The starting design was a helical minibinder of 93 residues, modelled against a PadR family transcriptional regulator from Lactobacillales.

Target sequence: MAEVISKDLIRGHTDTIVLNILQQGDSYGYQVAKRVRELSQGHYELNEATLYTVFRRLEKNGALTDYWGDETQGSRRKYYHVTTTGQEMLAEKKTAWEFAKPIIDELITGQITEED

Starting binder sequence: GEEELRRETKSLLKDAKKKLEEEGLEDLAKLVEKKIKFLEGIEDMDLFEELVNDFFHMLLDKIKERGDKEAYKFVKKMWRKYRKAMEKYKREQ

Folding the sequences together gives this model.
Amino acid sequence: MAEVISKDLIRGHTDTIVLNILQQGDSYGYQVAKRVRELSQGHYELNEATLYTVFRRLEKNGALTDYWGDETQGSRRKYYHVTTTGQEMLAEKKTAWEFAKPIIDELITGQITEED
Amino acid sequence: GEEELRRETKSLLKDAKKKLEEEGLEDLAKLVEKKIKFLEGIEDMDLFEELVNDFFHMLLDKIKERGDKEAYKFVKKMWRKYRKAMEKYKREQ
């Protein structure tokens, strides 16, 4: 079986991942899910229920707004837009991640030697 | 109301599924069946609307890629009927 990133390993980062994708351009649910699959090379899939829970939470916190796209087919697609608050939140989370990443890696994979 | 909208939405999606099966688009018909089941658990009607519209958009795009004009026309008709049902539901609120 291909390696799949566990839910526990990615927990706490789903908001950041969704914000990062949407910061690159307004988008809708199916496309965000597709981008997550593509960026993870199929090793992580963000299911629909989780994705829409994330959208609702980020809207409640002021990080996202939504709007209906302009369609000539009589029905419209709902797009999500990252607000200024969302941009600030994403920047903070990216900075925290970059600081933590090498430390977490060393804590998990490093070894303590007696030679210090 | 809500029950009538849900019943009509399910009926329209089932009709779309049957048309897709008739046209030999079995993989797409399976996607419709999965969506029907997923929608049963959606209690938020704003989310319900978002999910149905996104699904019809995706479904029509996939049918167009297959070049099946008959299925495209039929499924688009089902989406238009859904839109009328949703508009009626919203007026009743």

The binder lay against the target mainly through helix 3, which faced the target's Tyr30, Tyr52, Trp68, Arg77, Lys78 and Tyr80. Helix 2 met the target's Glu48 and Ala49, while helix 4 rested on its loop at Gly74 and Ser75. Nothing here was measured: all structures and outcomes were computed predictions.

## Trial 1: L51E

Binder Leu51, in helix 3, lay against the target's Glu48 and Tyr52. Relative to the reference (the best design so far, here the start), predicted binding deteriorated sharply with L51E. No reliable pose emerged. The likely cause was a negative charge placed in a packed position beside the target's own glutamate.

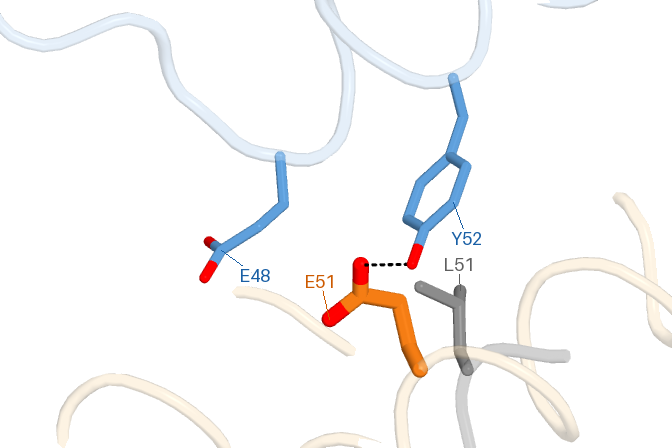
L51E beside target Glu48 and Tyr52, with the old side chain in gray, the new one in orange and target residues in blue. Dashes in these pictures mark polar contacts in a single prediction; the text follows the consensus of the predictions, so the two can differ.

## Trial 2: E50K

Binder Glu50, in helix 3, sat among the target's Tyr52, Lys78 and Tyr80, hydrogen bonding to the last. Benchmarked against the reference, E50K ranked far lower for predicted binding. The binder's placement became uncertain. Lysine's side chain cannot accept a hydrogen bond, and it may also have been repelled by Lys78.

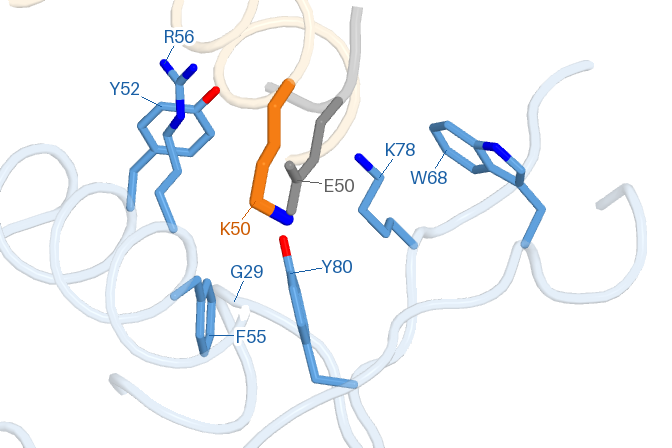
E50K among target residues including Tyr52, Lys78 and Tyr80.

## Trial 3: F38P

From helix 2, binder Phe38 covered the target's Glu48 and Ala49. In predicted binding, the F38P variant was severely impaired. There was no dependable complex to inspect, but proline removes the aromatic surface and tends to distort helices, and either effect could have contributed.

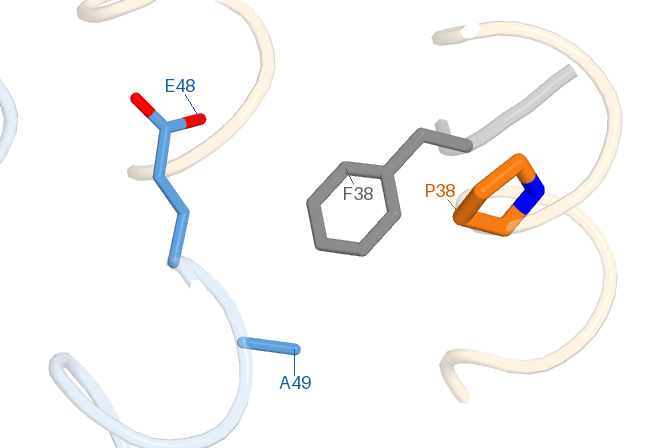
F38P opposite target Glu48 and Ala49.

## Trial 4: E50V

This mutation put valine in place of the binder glutamate that bonded to target Tyr80. All told, E50V was predicted to bind much more weakly. Its pose was unresolved. A short, nonpolar side chain presumably offered neither the reach nor the polar tip for that bond.

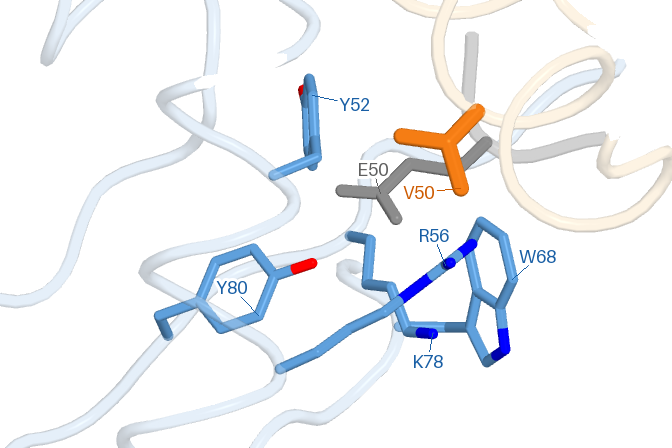
E50V with target Tyr52, Trp68, Lys78 and Tyr80.

## Trial 5: F38R

Arginine replaced the binder's Phe38 ring over target Glu48 and Ala49. Relative to the reference, modelled binding deteriorated with F38R. The binder could not be placed with confidence. Arginine could in principle pair with Glu48, but the result suggested that hydrophobic packing mattered more here.

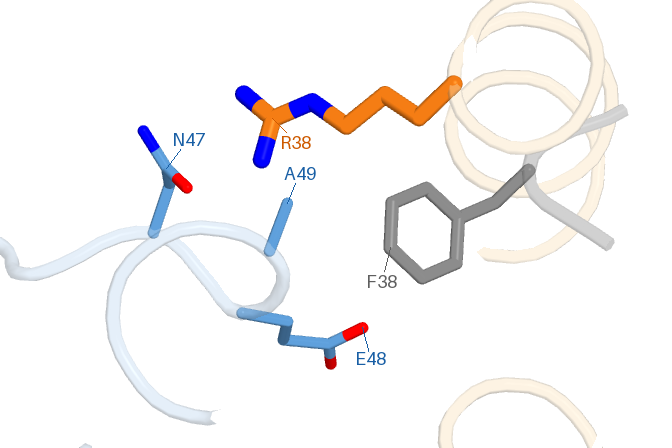
F38R near target Asn47, Glu48 and Ala49.

## Trial 6: D54N

Binder Asp54, in helix 3, touched target Tyr30 and hydrogen bonded to target Tyr52. Against the reference, D54N ranked far lower for computed binding. No trustworthy pose resulted. Because asparagine is nearly the same size as aspartate, the site probably depended on the carboxylate's charge or its strength as a hydrogen bond acceptor.

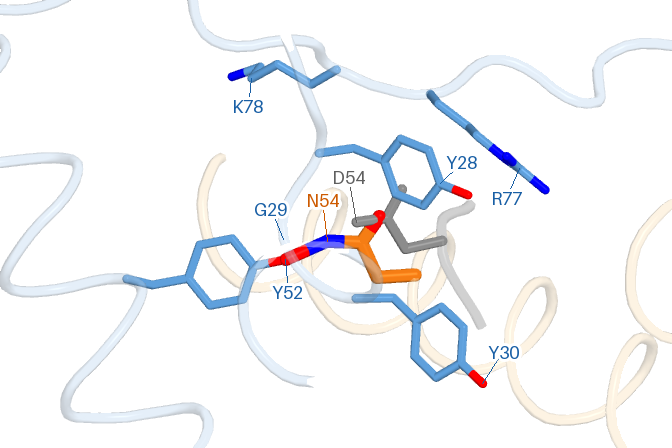
D54N with target Tyr30, Tyr52, Arg77 and their neighbours.

## Trial 7: K76L

Binder Lys76, in helix 4, only grazed the target's loop residue Gln73. Binding-wise, K76L was predicted to be essentially unchanged, and it was not kept. Leucine made equally faint contact, suggesting that the position was too peripheral to matter much.

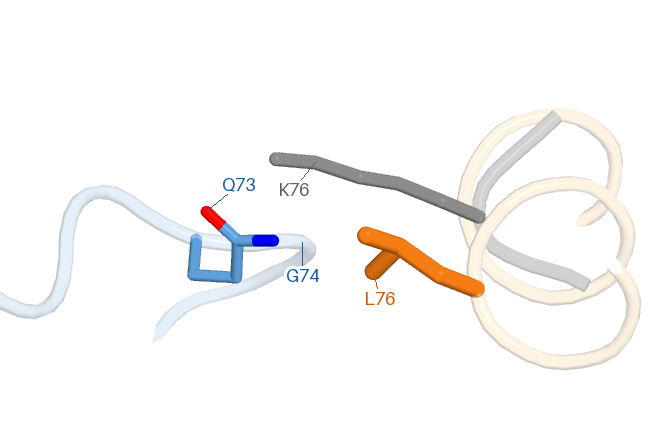
K76L near target Gln73 and Gly74.

## Trial 8: L51V

This mutation shortened the binder leucine lying against target Glu48 and Tyr52. All told, L51V was expected to bind more strongly, and it became the reference. Valine stayed on Tyr52 but no longer reached Glu48. It may have preserved the useful hydrophobic contact while giving the charged residue more room.

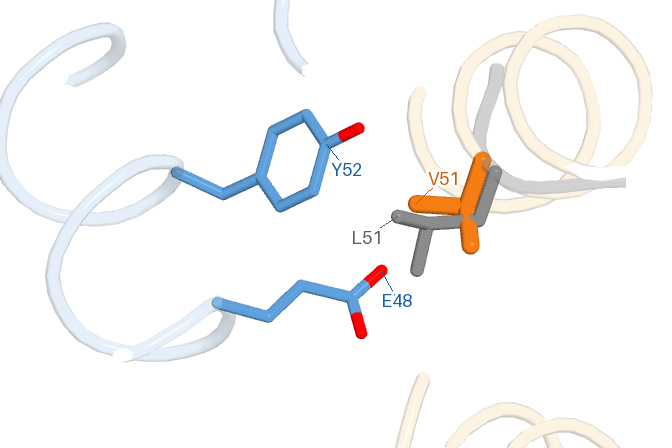
L51V beside target Glu48 and Tyr52.

## Trial 9: K35Q

Binder Lys35, in helix 2, formed a salt bridge with target Glu48. Relative to the reference, predicted binding improved with K35Q, which was carried forward alongside L51V.

Glutamine held Glu48 through a hydrogen bond instead. On helix 3, binder Asp61 now touched and hydrogen bonded to target Tyr30, while binder Asp54 gained contact with target Gly29 and lost a bond to the Tyr30 backbone. Salt bridges often contribute little once the cost of shedding water is paid, so the benefit may have come from these adjustments elsewhere.

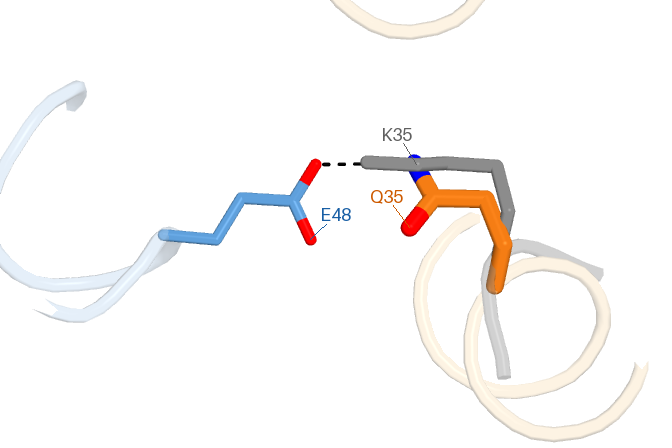
K35Q facing target Glu48.

## Trial 10: E50D

Aspartate kept the charge of binder Glu50 but shortened the side chain that met target Tyr52, Lys78 and Tyr80. Benchmarked against the reference, E50D ranked far lower for predicted binding.

Asp50 formed a salt bridge with Lys78 but lost the tyrosines, and the binder shifted. New contacts arose with target Arg56 and Gln73, while others were lost, including the bond from binder Asp61 to target Tyr30. Charge apparently could not make up for reach.

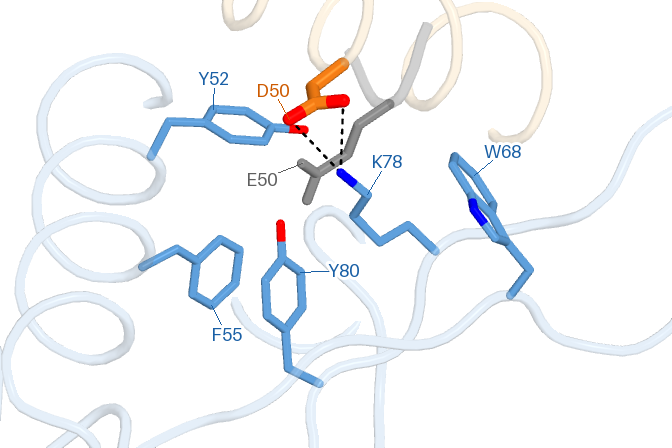
E50D with target Tyr52, Lys78 and Tyr80.

## Trial 11: E50Y

Tyrosine replaced binder Glu50 at its site among target Tyr52, Lys78 and Tyr80. In modelled binding, E50Y was heavily impaired. The arrangement of the complex was uncertain. Despite the aromatic surroundings, a rigid ring was probably too bulky to put its hydroxyl where glutamate's tip had been.

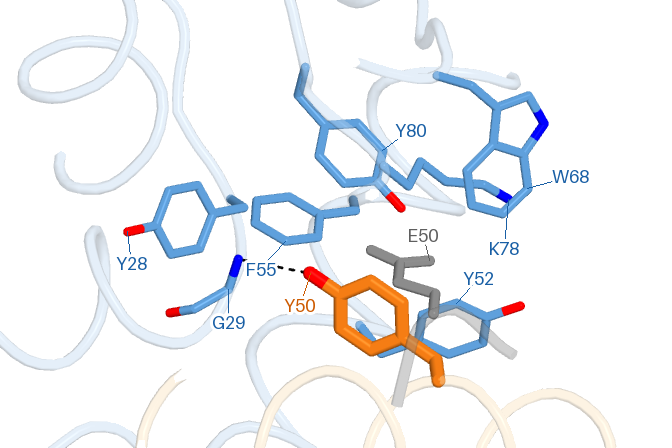
E50Y among target Tyr52, Phe55, Trp68, Lys78 and Tyr80.

## Trial 12: H57E

Binder His57, in helix 3, leaned on target Arg77 and hydrogen bonded to it. All told, H57E was predicted to bind more strongly, making K35Q/L51V/H57E the reference.

Glu57 formed a salt bridge with Arg77, hydrogen bonded to target Tyr28 and Gln31, and lay against Tyr28 and Tyr30. Binder Asn53 and Trp79 also gained contact with Arg77, and binder Asp61 paired with target Lys34. A carboxylate seemed well suited to this cluster of hydrogen bond donors and positive charge.

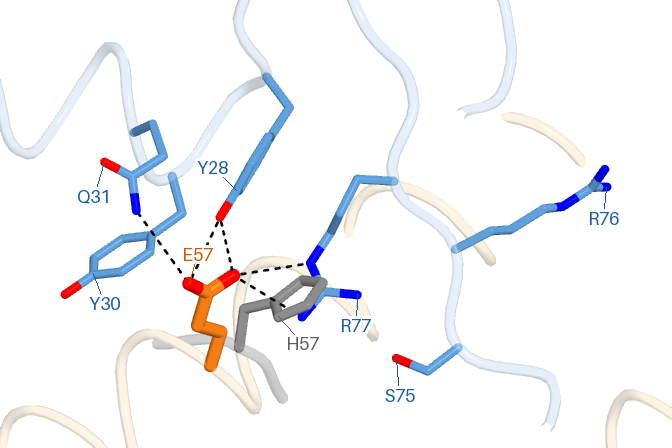
H57E with target Tyr28, Tyr30, Gln31 and Arg77.

## Trial 13: E50Q

This mutation removed the charge from binder Glu50, the partner of target Tyr80, while preserving its length. Relative to the reference, predicted binding stayed about the same with E50Q, and glutamate was retained.

Gln50 still touched target Tyr52 and Lys78 and bonded to Tyr80, although binder Asn53 lost contact with target Arg77. Together with the earlier substitutions, this implied that length and a hydrogen bond acceptor mattered more than negative charge.

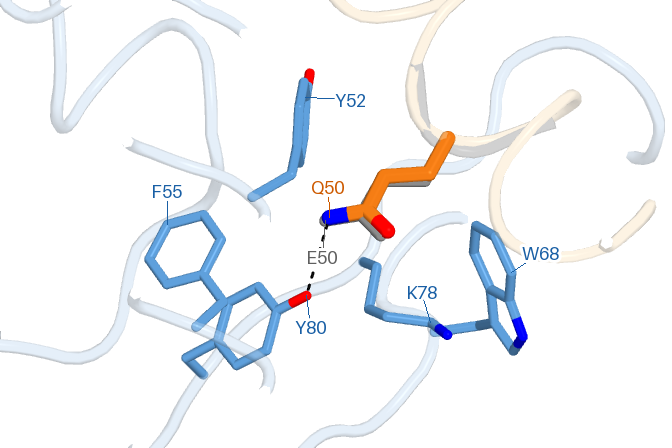
E50Q beside target Tyr52, Lys78 and Tyr80.

## Trial 14: D46W

Binder Asp46, early in helix 3, touched target Trp68 and formed a salt bridge with target Lys78. Against the reference, D46W ranked lower for computed binding. Tryptophan merely brushed those residues, and the salt bridge from binder Glu49 to target Arg76 also disappeared. Gains at target Ser75 and Arg77 apparently did not repay the lost charge pairing.

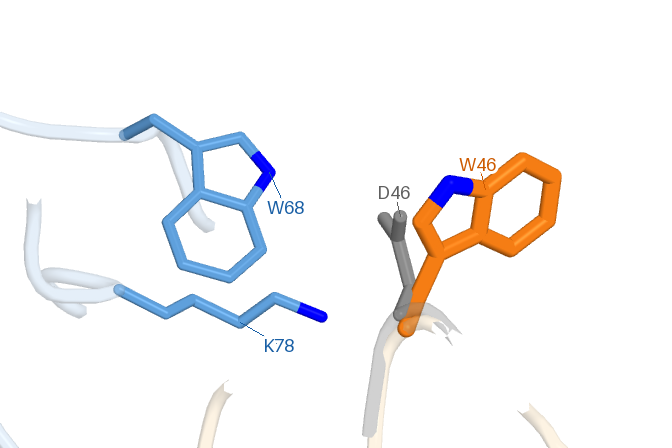
D46W near target Trp68 and Lys78.

## Trial 15: E57Y

Binder Glu57 made polar bonds to target Tyr28, Gln31 and Arg77. Binding-wise, E57Y was predicted to be impaired. Tyrosine rested against target Tyr28, Tyr30 and Arg77 but made none of those bonds, and binder Asp54 lost its packing against target Gly29 and Tyr30. Although contacts formed elsewhere, an aromatic ring seemed a poor substitute for the carboxylate's network.

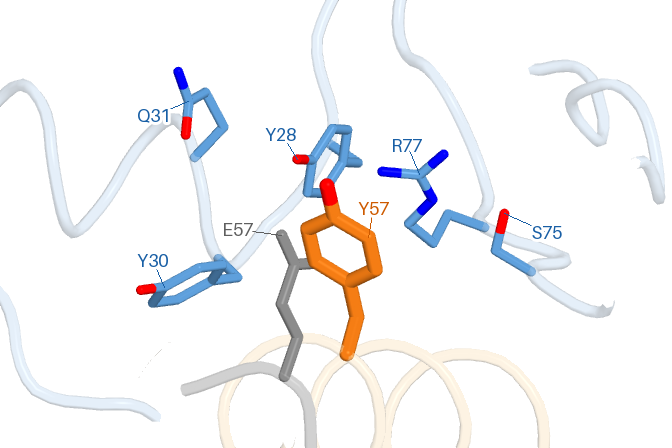
E57Y among target Tyr28, Tyr30, Gln31 and Arg77.

## Trial 16: E50R

Arginine replaced binder Glu50, which touched target Tyr52 and Lys78 and bonded to Tyr80. All told, E50R was expected to bind far more weakly. Arg50 lay against target Trp68 and Lys78, leaving the tyrosines, and binder Phe38 lost contact with Tyr52. The long, positive side chain probably failed because it could neither fit the same space nor accept the bond from Tyr80.

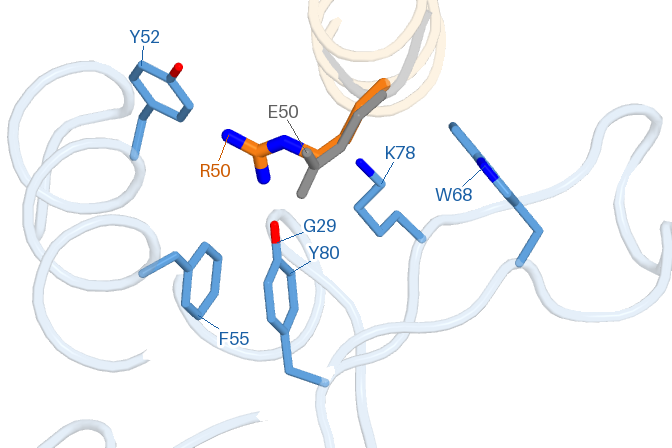
E50R with target Tyr52, Trp68, Lys78 and Tyr80.

## Trial 17: E49L

Binder Glu49, in helix 3, rested on target Trp68 and formed a salt bridge with target Arg76. Relative to the reference, predicted binding deteriorated with E49L. Leucine kept the Trp68 contact but could not pair with Arg76. That loss likely outweighed the contacts gained by binder Asp46, Asp54 and Glu57.

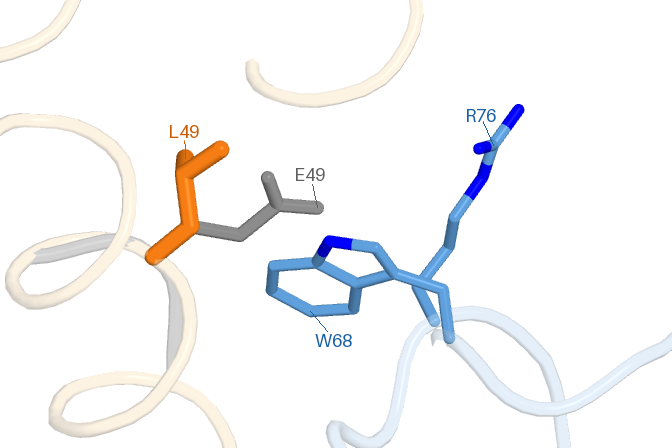
E49L beside target Trp68 and Arg76.

## The final design and the target's preferences

The best design was K35Q/L51V/H57E, which ranked far above the start for predicted binding and had a confidently modelled interface.

Final binder sequence: GEEELRRETKSLLKDAKKKLEEEGLEDLAKLVEKQIKFLEGIEDMDLFEEVVNDFFEMLLDKIKERGDKEAYKFVKKMWRKYRKAMEKYKREQ

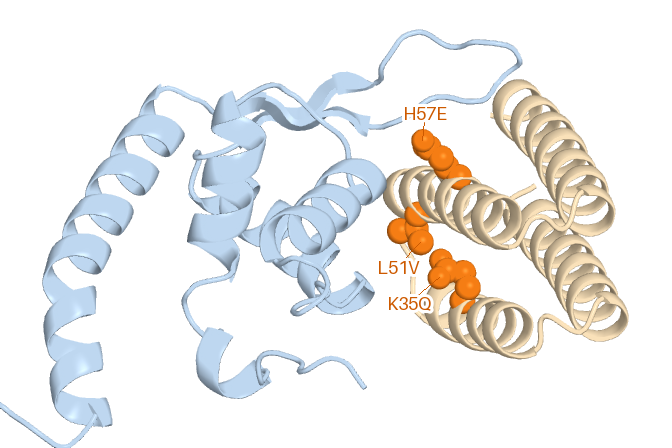
The final complex, with the target in pale blue, the binder in pale orange and the K35Q/L51V/H57E side chains as orange spheres.

The predictions favored an interface carried by closely fitted polar side chains on binder helix 3. Position 50 needed glutamate or glutamine to reach target Tyr80. Position 54 preferred aspartate to asparagine at target Tyr52, and position 57 did best with glutamate linking target Tyr28, Gln31 and Arg77. Acidic residues were also favored at binder positions 46 and 49, opposite target Lys78 and Arg76.

Around target Glu48 and Tyr52, the predictions favored a small hydrophobic residue at binder position 51, phenylalanine at 38 and neutral glutamine at 35, while peripheral position 76 accepted lysine or leucine. They argued against shorter, aromatic or positive side chains at 50, glutamate at 51, proline or arginine at 38, and exchanging the carboxylates at 46, 49 or 57 for hydrophobic or aromatic bulk.